A protein surface that mixes greasy side chains, exposed backbone and scattered charges sets a binder a chemical puzzle. Burying the nonpolar parts releases water, but any polar group buried with them needs a new hydrogen-bond partner. The target here, an alpha/beta hydrolase from Mycobacterium, offers such a surface. Everything said here about binding, structures and outcomes alike, comes from computation rather than measurement.

Target sequence: MLDAVHGAAQAVWDLRRLLSWIRSQQADPMIGLNGISLGGLLSALVASLDDGLTCAILGVPAVDVVDLIGRHAGISGHRRLRQTMNTAKPIGRRISPLALTPRTPQSGRFIYAGVADRLVHPRDQVTRLWEHWSKPEIHWYRGGHTGFFGSQPVQRFVDAALVQSGLVDPAPLRRRR

Starting binder: MKFFKKIKKIFLKFFKKILKKYFKRIPKKKKKKGDLEFLEELEKKGKFVFQSPDGRFFILLPF

This is the structural model for those sequences.
């Protein structure tokens, strides 16, 4: 089992512990989730396992951990590693959000990703998730995997997602037209 | 630079305006001691939780 896959499983467990804690603090709480990269994968998984998210905002989300690890780790030339990955594929290696049905309301689903991302590929990863989630609102920013840092359009997109999903109210004292 | 410590700090700074606009940290002084240790454990693992004045929760995963 690859270390990144084990880390993802542990992180899903930790998120579910956090959700349980939140629900112990108040009945029927409104909960928003924003995760980036592997956090985007984790957010998509939890949005498919949990009925109680008001919104899920996915930043540069990965959707195929096995493919991502293969690209990143450079597994070419390692016959035993390749054999291990091939053996693992058919046996419940479906911790991809593509294997699950999202439970977050359509109005609470949002994605942002980089048009030039070479790690989380726009077509091979992000577009597949976008279609699977019934084409939620998506913002394509200029640049690669980290191009969202410093992006005011991404900040505005996230702000709008929080309002549009109903997680927050607009700030009436600070917002004038 | 792949390492996440710098990116985690930059990530939180990037969202600072949104967080200040809508959310506050969970109050330390009014929570049970075990809750604070639990939340601190999760923050070390990159799970940040915030709450609005109206009691809405926002979880931020900087990867």
């Amino acid at each position: 089992m690859l270390d990144a896959v084990h880390g993802a499983a542990q992180a899903v467990w930790d998120l579910r512990r956090l959700l349980s804690w939140i629900r112990s603090q108040q009945a029927d709480p409104m909960i928003g989730l924003n995760g980036i990269s592997l956090g985007g994968l984790l957010s998509a998984l939890v949005a498919s396992l949990d009925d109680g998210l008001t919104c899920a905002i996915l930043g540069v989300p990965a959707v195929d951990v096995v493919d991502l690890i293969g690209r990143h780790a450079g597994i070419s030339g390692h016959r035993r590693l390749r054999q291990t990955m091939n053996t693992a594929k058919p046996i419940g290696r479906r911790i991809s959000p593509l294997a699950l049905t999202p439970r977050t309301p359509q109005s609470g689903r949002f994605i942002y990703a980089g048009v030039a991302d070479r790690l989380v590929h726009p077509r091979d990863q992000v577009t597949r998730l976008w279609e699977h989630w019934s084409k939620p609102e998506i913002h394509w920013y200029r640049g690669g995997h980290t191009g969202f840092f410093g992006s005011q359009p991404v900040q505005r997109f996230v702000d709008a997602a929080l309002v549009q999903s109903g997680l927050v109210d607009p700030a009436p004292l600070r917002r004038r037209r | 630079m792949k390492f996440f410590k710098k990116i985690k700090k930059i990530f939180l700074k990037f969202f600072k305006k949104i967080l200040k606009k809508y959310f506050k940290r969970i109050p330390k002084k009014k929570k049970k001691k075990g809750d604070l240790e639990f939340l601190e454990e999760l923050e070390k693992k990159g799970k940040f939780v915030f709450q609005s004045p109206d009691g809405r929760f926002f979880i931020l995963l900087p990867f």

This 63-residue minibinder has two helices joined by a long loop, then two strands. Each round mutates the best design so far, and mutated positions always belong to the binder.

## Round 1

Problem: What happens with Y to K at position 22 and K to H at 31, both in the long loop, plus L to K at 60 in the second strand?

Solution: Computed binding drops sharply. Originally, binder Y22 hydrogen-bonds to target D159 and rests against L162 and V168, while the other two reach target Q25 and N34. The variant cannot be placed reliably, so its contacts offer no explanation.

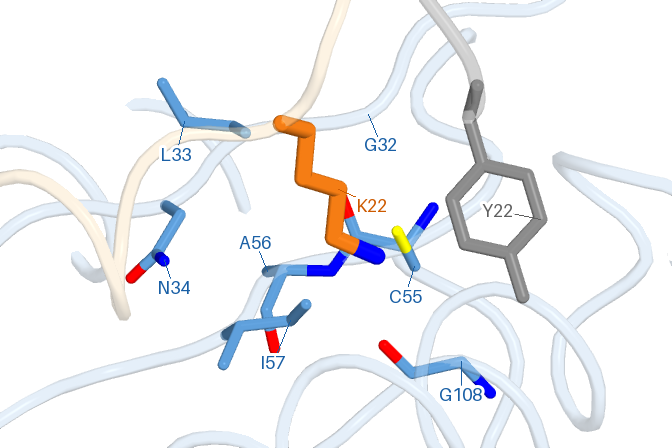
Y to K at 22, overlaid on the earlier pose near target G32, L33 and N34, with old side chains gray, new ones orange and target residues blue. In every panel, a dashed line is a polar contact in that particular model; only those that persist from model to model count as bonds in the text.

## Round 2

Problem: What about F to Q at position 15 in the first helix, F to V at 58 in the second strand and F to M at 63, the last residue?

Solution: This is predicted to boost binding, and all three mutations carry forward. Binder Q15 trades a contact with target V158 for hydrogen bonds to N34, including its backbone. An amide plausibly suits that polar spot better than a ring, though its contribution is not isolated. Binder V58 makes lighter contact than before, and position 63 stays peripheral.

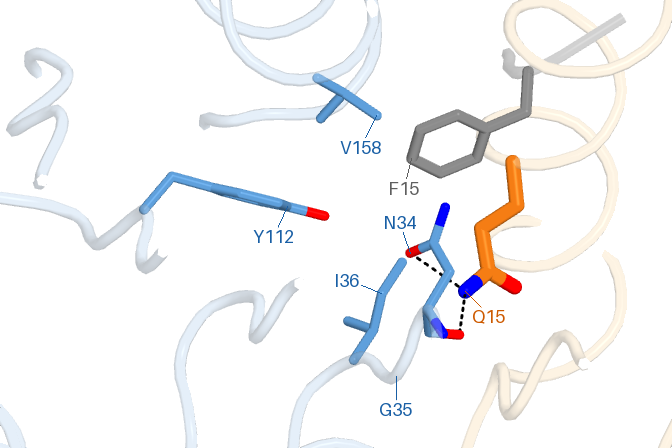
F to Q at 15, with target N34, I36 and V158.

## Round 3

Problem: How does the binder take F to S at position 14 in the first helix, with R to W at 56 and L to I at 61 in the second strand?

Solution: The combination is expected to hurt. Serine only grazes target F148 and F149, which the ring covered. Binder W56 loses arginine's hydrogen bonds to the backbone of target G166 and L167, and binder I61 no longer reaches target L42 or S43.

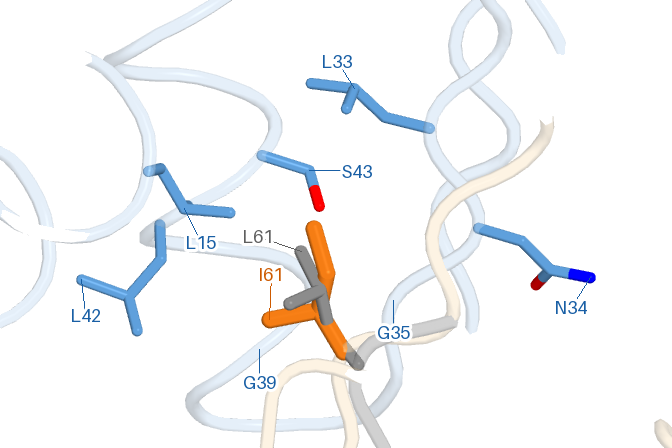
L to I at 61, with target L15, G39 and L42.

## Round 4

Problem: What comes of I to Y at position 18 in the first helix, plus F to Y at 57 and L to M at 60 along the second strand?

Solution: Computed binding goes down. Binder Y18 gives up isoleucine's close fit against target Q155 and V158, perhaps because the ring is too bulky. Binder Y57 keeps most contacts except target Q26, while binder M60 merely brushes target N34.

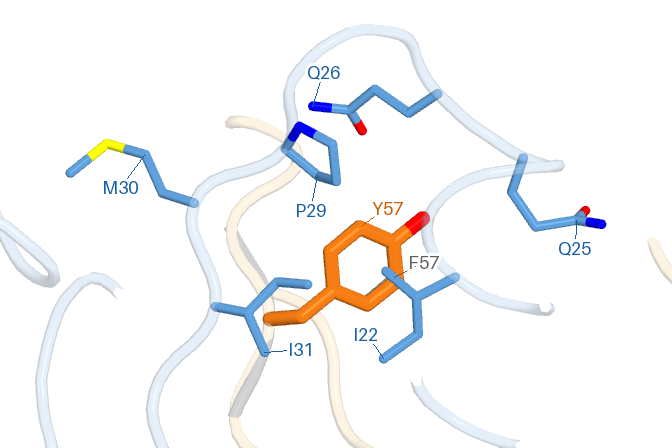
F to Y at 57, with target I22, Q26 and P29.

## Round 5

Problem: Where do F to L at position 14 and two loop mutations, K to A at 31 and K to E at 47, lead?

Solution: They are predicted to diminish binding greatly. Leucine still meets target F148 and F149 but misses V154 and Q155. Binder E47 puts a negative charge beside target D14, a likely repulsion. Position 31 has no lasting contact either way.

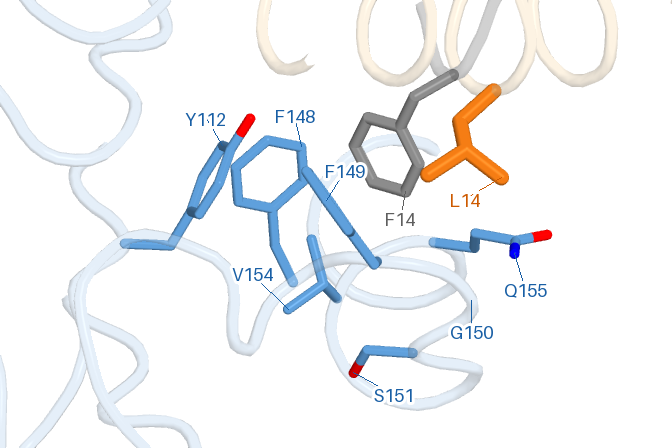
F to L at 14, with target F148, F149 and V154.

## Round 6

Problem: What follows from Q to S at position 15, F to Q at 38 in the second helix and F to Q at 57?

Solution: Predicted binding falls. Serine seems too short to keep the hydrogen bonds to target N34. Binder Q38 loses the packing against target L18 and W21. Binder Q57 gains a hydrogen bond to target Q26 but releases P29 and I31, probably a poor trade on a nonpolar patch.

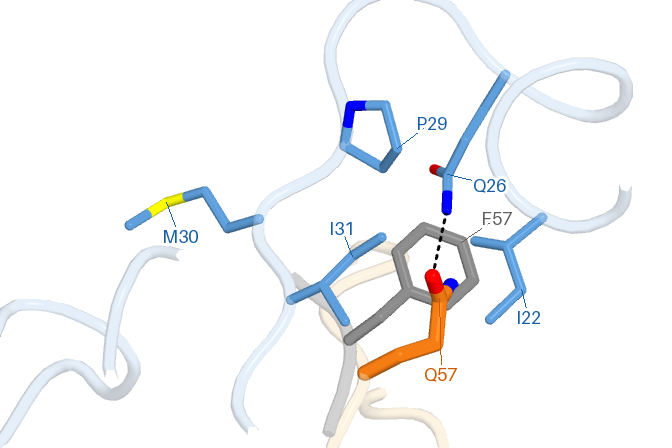
F to Q at 57, with target I22, Q26 and I31.

## Round 7

Problem: How do F to A at position 38, K to P at 47 and L to K at 61 fare?

Solution: They are expected to hurt. Alanine leaves target L18 and W21 behind, and proline swaps target A11 and D14 for L15. Binder K61 keeps its backbone pairing but loses target L15, L42 and S43, suggesting that this pocket prefers an uncharged side chain.

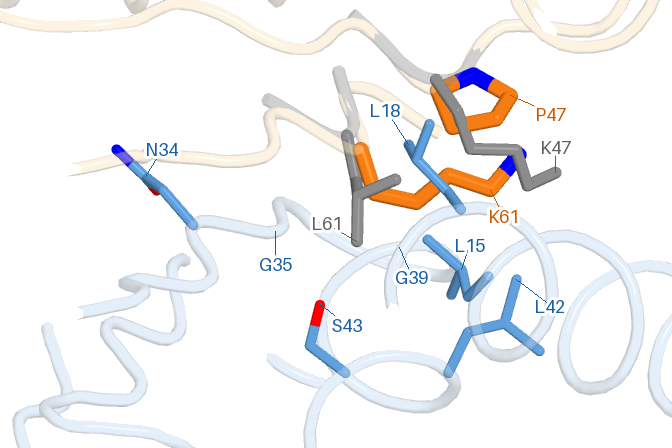
L to K at 61 and K to P at 47, with target L15, G39 and L42.

## Round 8

Problem: What happens with D to K at position 35 in the second helix, R to Y at 56 and F to L at 57?

Solution: Computed binding goes far down. The pose shifts, with binder Y56 taking over the backbone bonds that position 57 made to target M30 and G32, as though the strand has slipped by one residue. Binder K35 also loses aspartate's hydrogen bond to target W21.

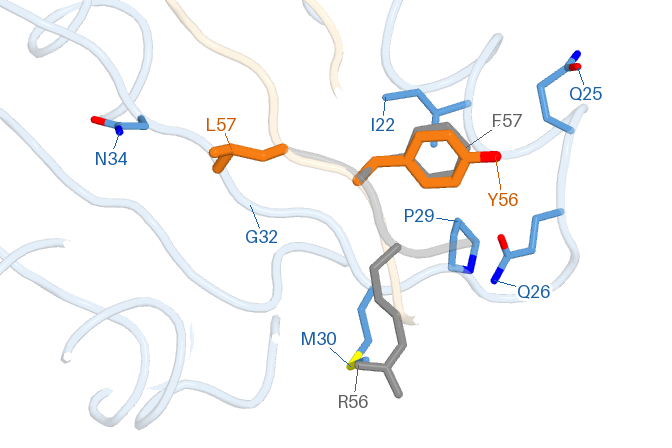
R to Y at 56 and F to L at 57, with the old binder overlaid on the new pose near target I22, M30 and G32.

## Round 9

Problem: What about K to Y at position 31, V to I at 49 in the first strand and V to P at 58?

Solution: Binding is predicted to diminish. Tyrosine adds contacts with target W21 and Q25, and isoleucine keeps target L18 and I22, so the contacts explain little. Proline, which lacks a backbone NH, may disturb the strand, and neighboring binder F57 does lose target I31.

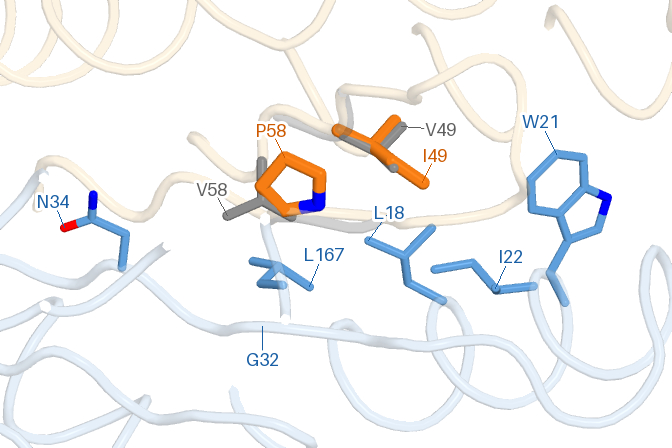
V to I at 49 and V to P at 58, with target L18, I22 and G32.

## Round 10

Problem: What is the effect of Y to W at position 22, K to N at 45 in the second helix and R to Y at 56?

Solution: Computed binding goes down. Each mutation removes a polar link: the hydrogen bond from 22 to target D159, the salt bridge from 45 to target D14, and the bonds from 56 to the backbone of target G166 and L167. Tryptophan's new contacts with target P170 and L173 apparently do not compensate.

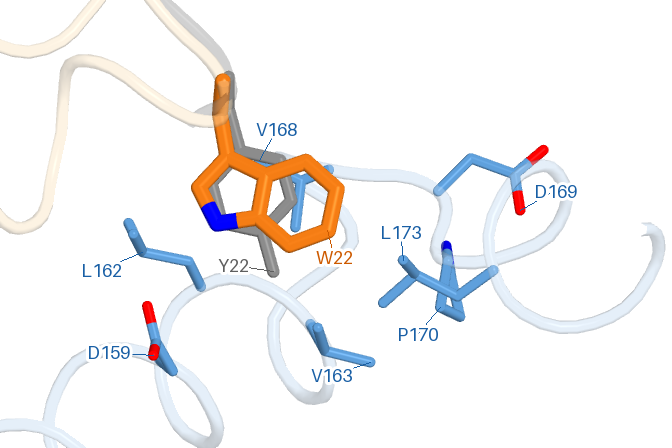
Y to W at 22, with target D159, V168 and L173.

## Round 11

Problem: What do I to T at position 10 in the first helix, K to P at 45 and I to T at 59 in the second strand do?

Solution: They are expected to hurt badly. Binder I59 nestles among target L15, L18, L19, I22 and L33, whereas the smaller, polar threonine loses all of these and the backbone pairing too. Proline removes the salt bridge to target D14. Binder T10 still touches target F149.

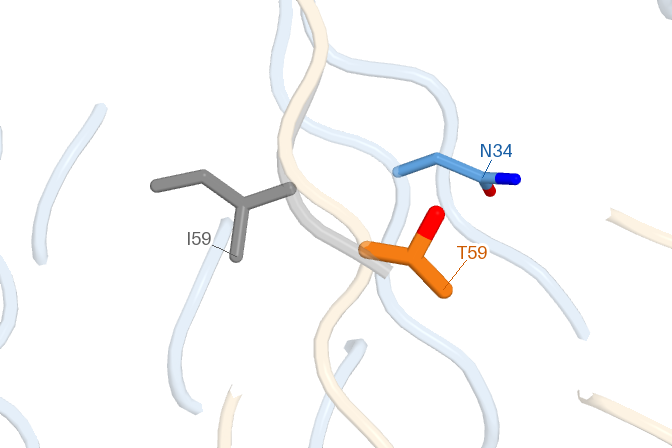
I to T at 59, with the old binder overlaid on the new pose beside target N34.

## Round 12

Problem: How do L to A at position 19 in the first helix, with R to P at 25 and K to L at 31 in the long loop, work out?

Solution: Computed binding goes up, and this becomes the best design so far. Binder L31 now lies against target W21, a natural partner for a nonpolar side chain. Neither A19 nor P25 of the binder holds a target contact, so any effect of theirs is probably indirect. Credit cannot be divided among the three.

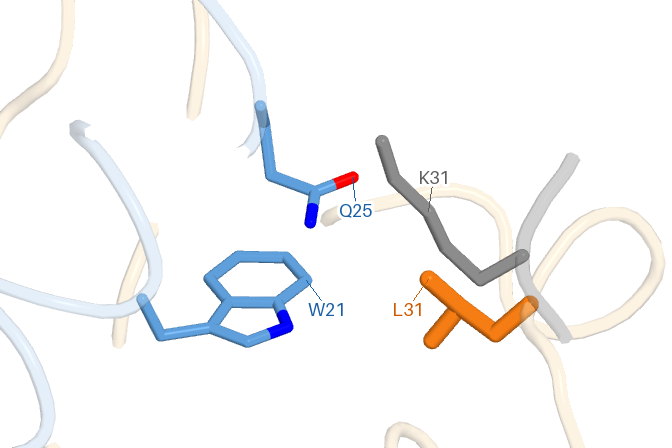
K to L at 31, with target W21 and Q25.

## Round 13

Problem: What comes of D to G at position 35 and L to P at 42, both in the second helix, plus K to F at 47?

Solution: This is predicted to diminish binding. Binder F47 adds target L15, but G35 of the binder trades target W21 for a backbone bond to R17, and proline loses target D14 and L18. Glycine and proline both tend to destabilize helices, which may explain why binder F38 also loses packing.

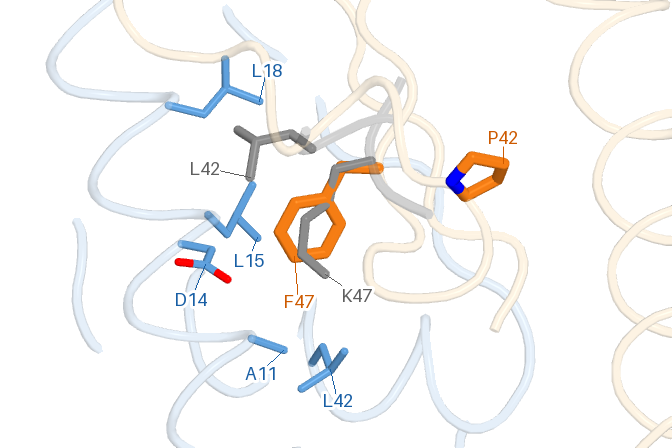
K to F at 47 and L to P at 42, with target D14, L15 and L18.

## Round 14

Problem: What about F to I at position 14 and K to W at 21 in the first helix, with D to V at 35?

Solution: Predicted binding falls steeply. Isoleucine retains only target F149 from the ring's broad patch. Tryptophan exchanges a salt bridge with target D159 for contact with L173. Valine still touches target W21, but its side chain cannot hydrogen-bond.

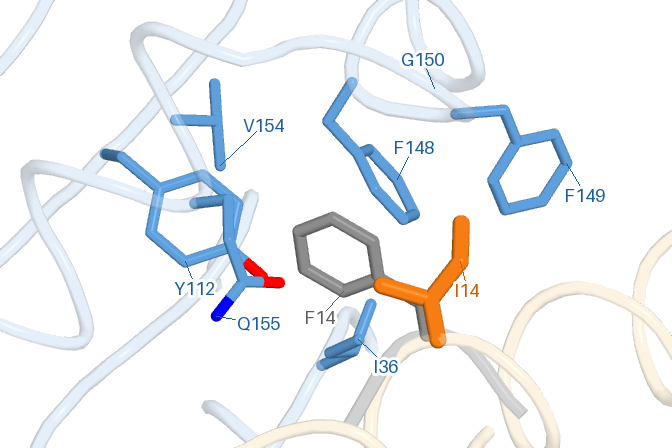
F to I at 14, with target F148, F149 and V154.

## Round 15

Problem: Where do F to L at position 23 in the long loop, L to Y at 31 and L to P at 61 lead?

Solution: Computed binding drops a long way. Binder P61 loses the backbone pairing with target N34 and I36, a likely cause given proline's missing NH. Binder L23 lets go of target L167, while binder Y31 keeps target W21 and adds Q25.

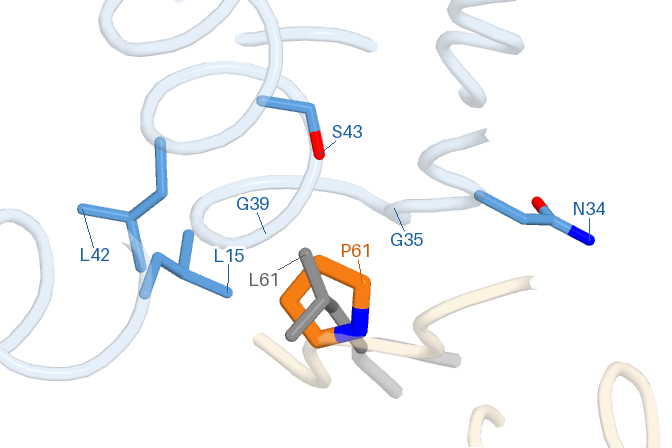
L to P at 61, with target N34, G35 and L42.

## Round 16

Problem: What follows from Q to M at position 15, F to S at 57 and I to L at 59?

Solution: The set is expected to hurt. Methionine touches target N34 without glutamine's hydrogen bonds. Positions 57 and 59 lose their nonpolar contacts around target I22 and their original backbone pairing. Binder R56 now pairs with target M30, suggesting a slipped strand.

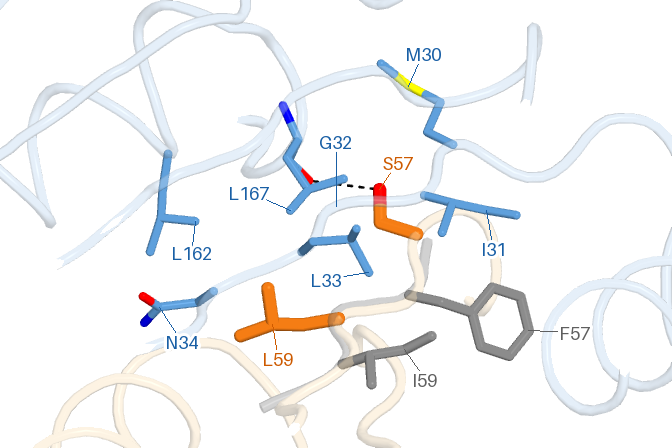
I to L at 59 and F to S at 57, with target M30, G32 and L167.

## Round 17

Problem: How do F to L at position 11 and K to R at 20, both in the first helix, fare with L to G at 60?

Solution: Computed binding goes down. Binder L11 keeps target I36 and F148 but misses T146. Glycine hardly meets target N34 and may loosen the strand. Position 20 stays off the interface.

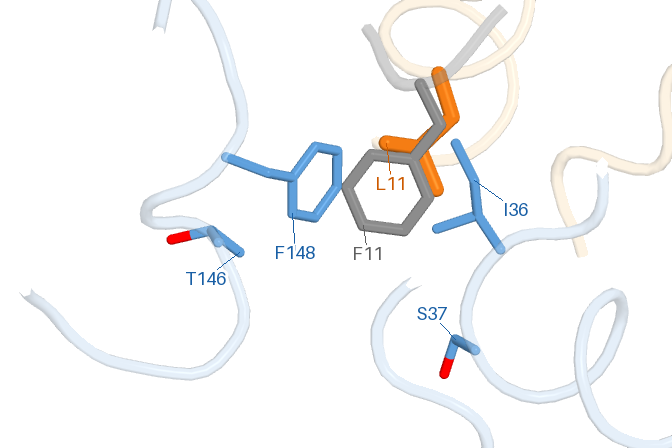
F to L at 11, with target I36, T146 and F148.

## Round 18

Problem: What happens with F to M at position 11, A to K at 19 and F to A at 57?

Solution: A large loss of binding is predicted. Binder A57 keeps its backbone bonds but loses target P29 and I31, suggesting that pairing needs side-chain support. Methionine swaps target T146 for S37, and lysine finds no steady partner.

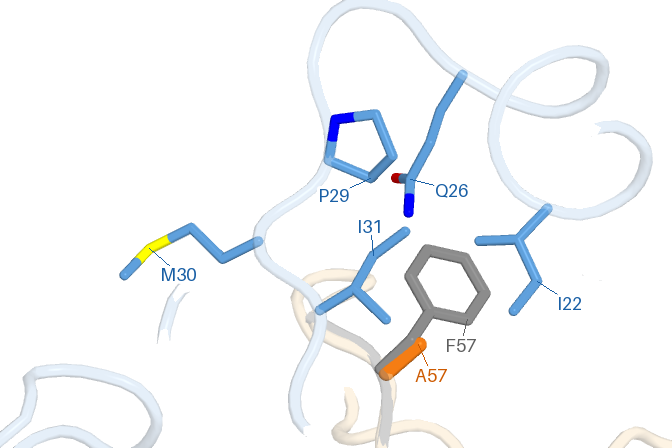
F to A at 57, with target I22, P29 and I31.

## What this target wants

The best design overall comes from round 12 and includes the mutations of round 2. Its predicted binding is far better than the starting binder's, and its interface is modelled with confidence.

Final binder: MKFFKKIKKIFLKFQKKIAKKYFKPIPKKKLKKGDLEFLEELEKKGKFVFQSPDGRFVILLPM

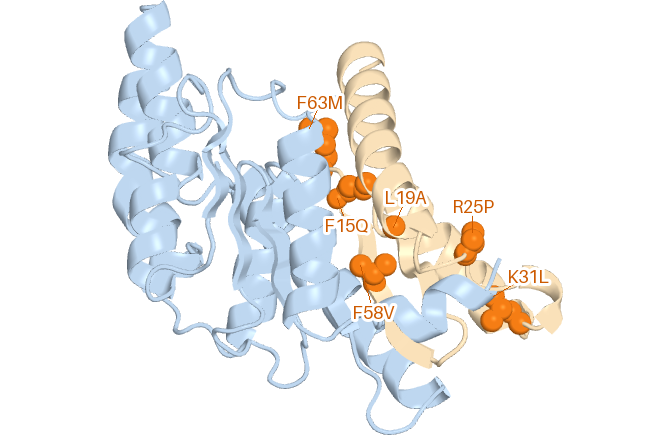
The final complex, with the target pale blue, the binder pale orange and side chains that differ from the start as orange spheres.

Because mutations come in threes, individual preferences remain inferences. The predictions favor a binder strand paired with the target backbone from M30 to I36, with binder F57, I59 and L61 filling the nonpolar surface alongside. They also favor rings at binder positions 11 and 14 against target F148 and its neighbors, a compact nonpolar residue at 18, and binder L31, F38 and L42 around target L18 and W21.

Polar groups are favored where they have partners: binder Q15 with target N34, binder K21 and Y22 with target D159, binder D35 with target W21, binder K45 with target D14, and binder R56 with the backbone of target G166 and L167.

The predictions argue against shrinking the interface rings, putting proline in the pairing strand or second helix, placing polar side chains at binder positions 57, 59 or 61, and setting a negative charge at 47 beside target D14.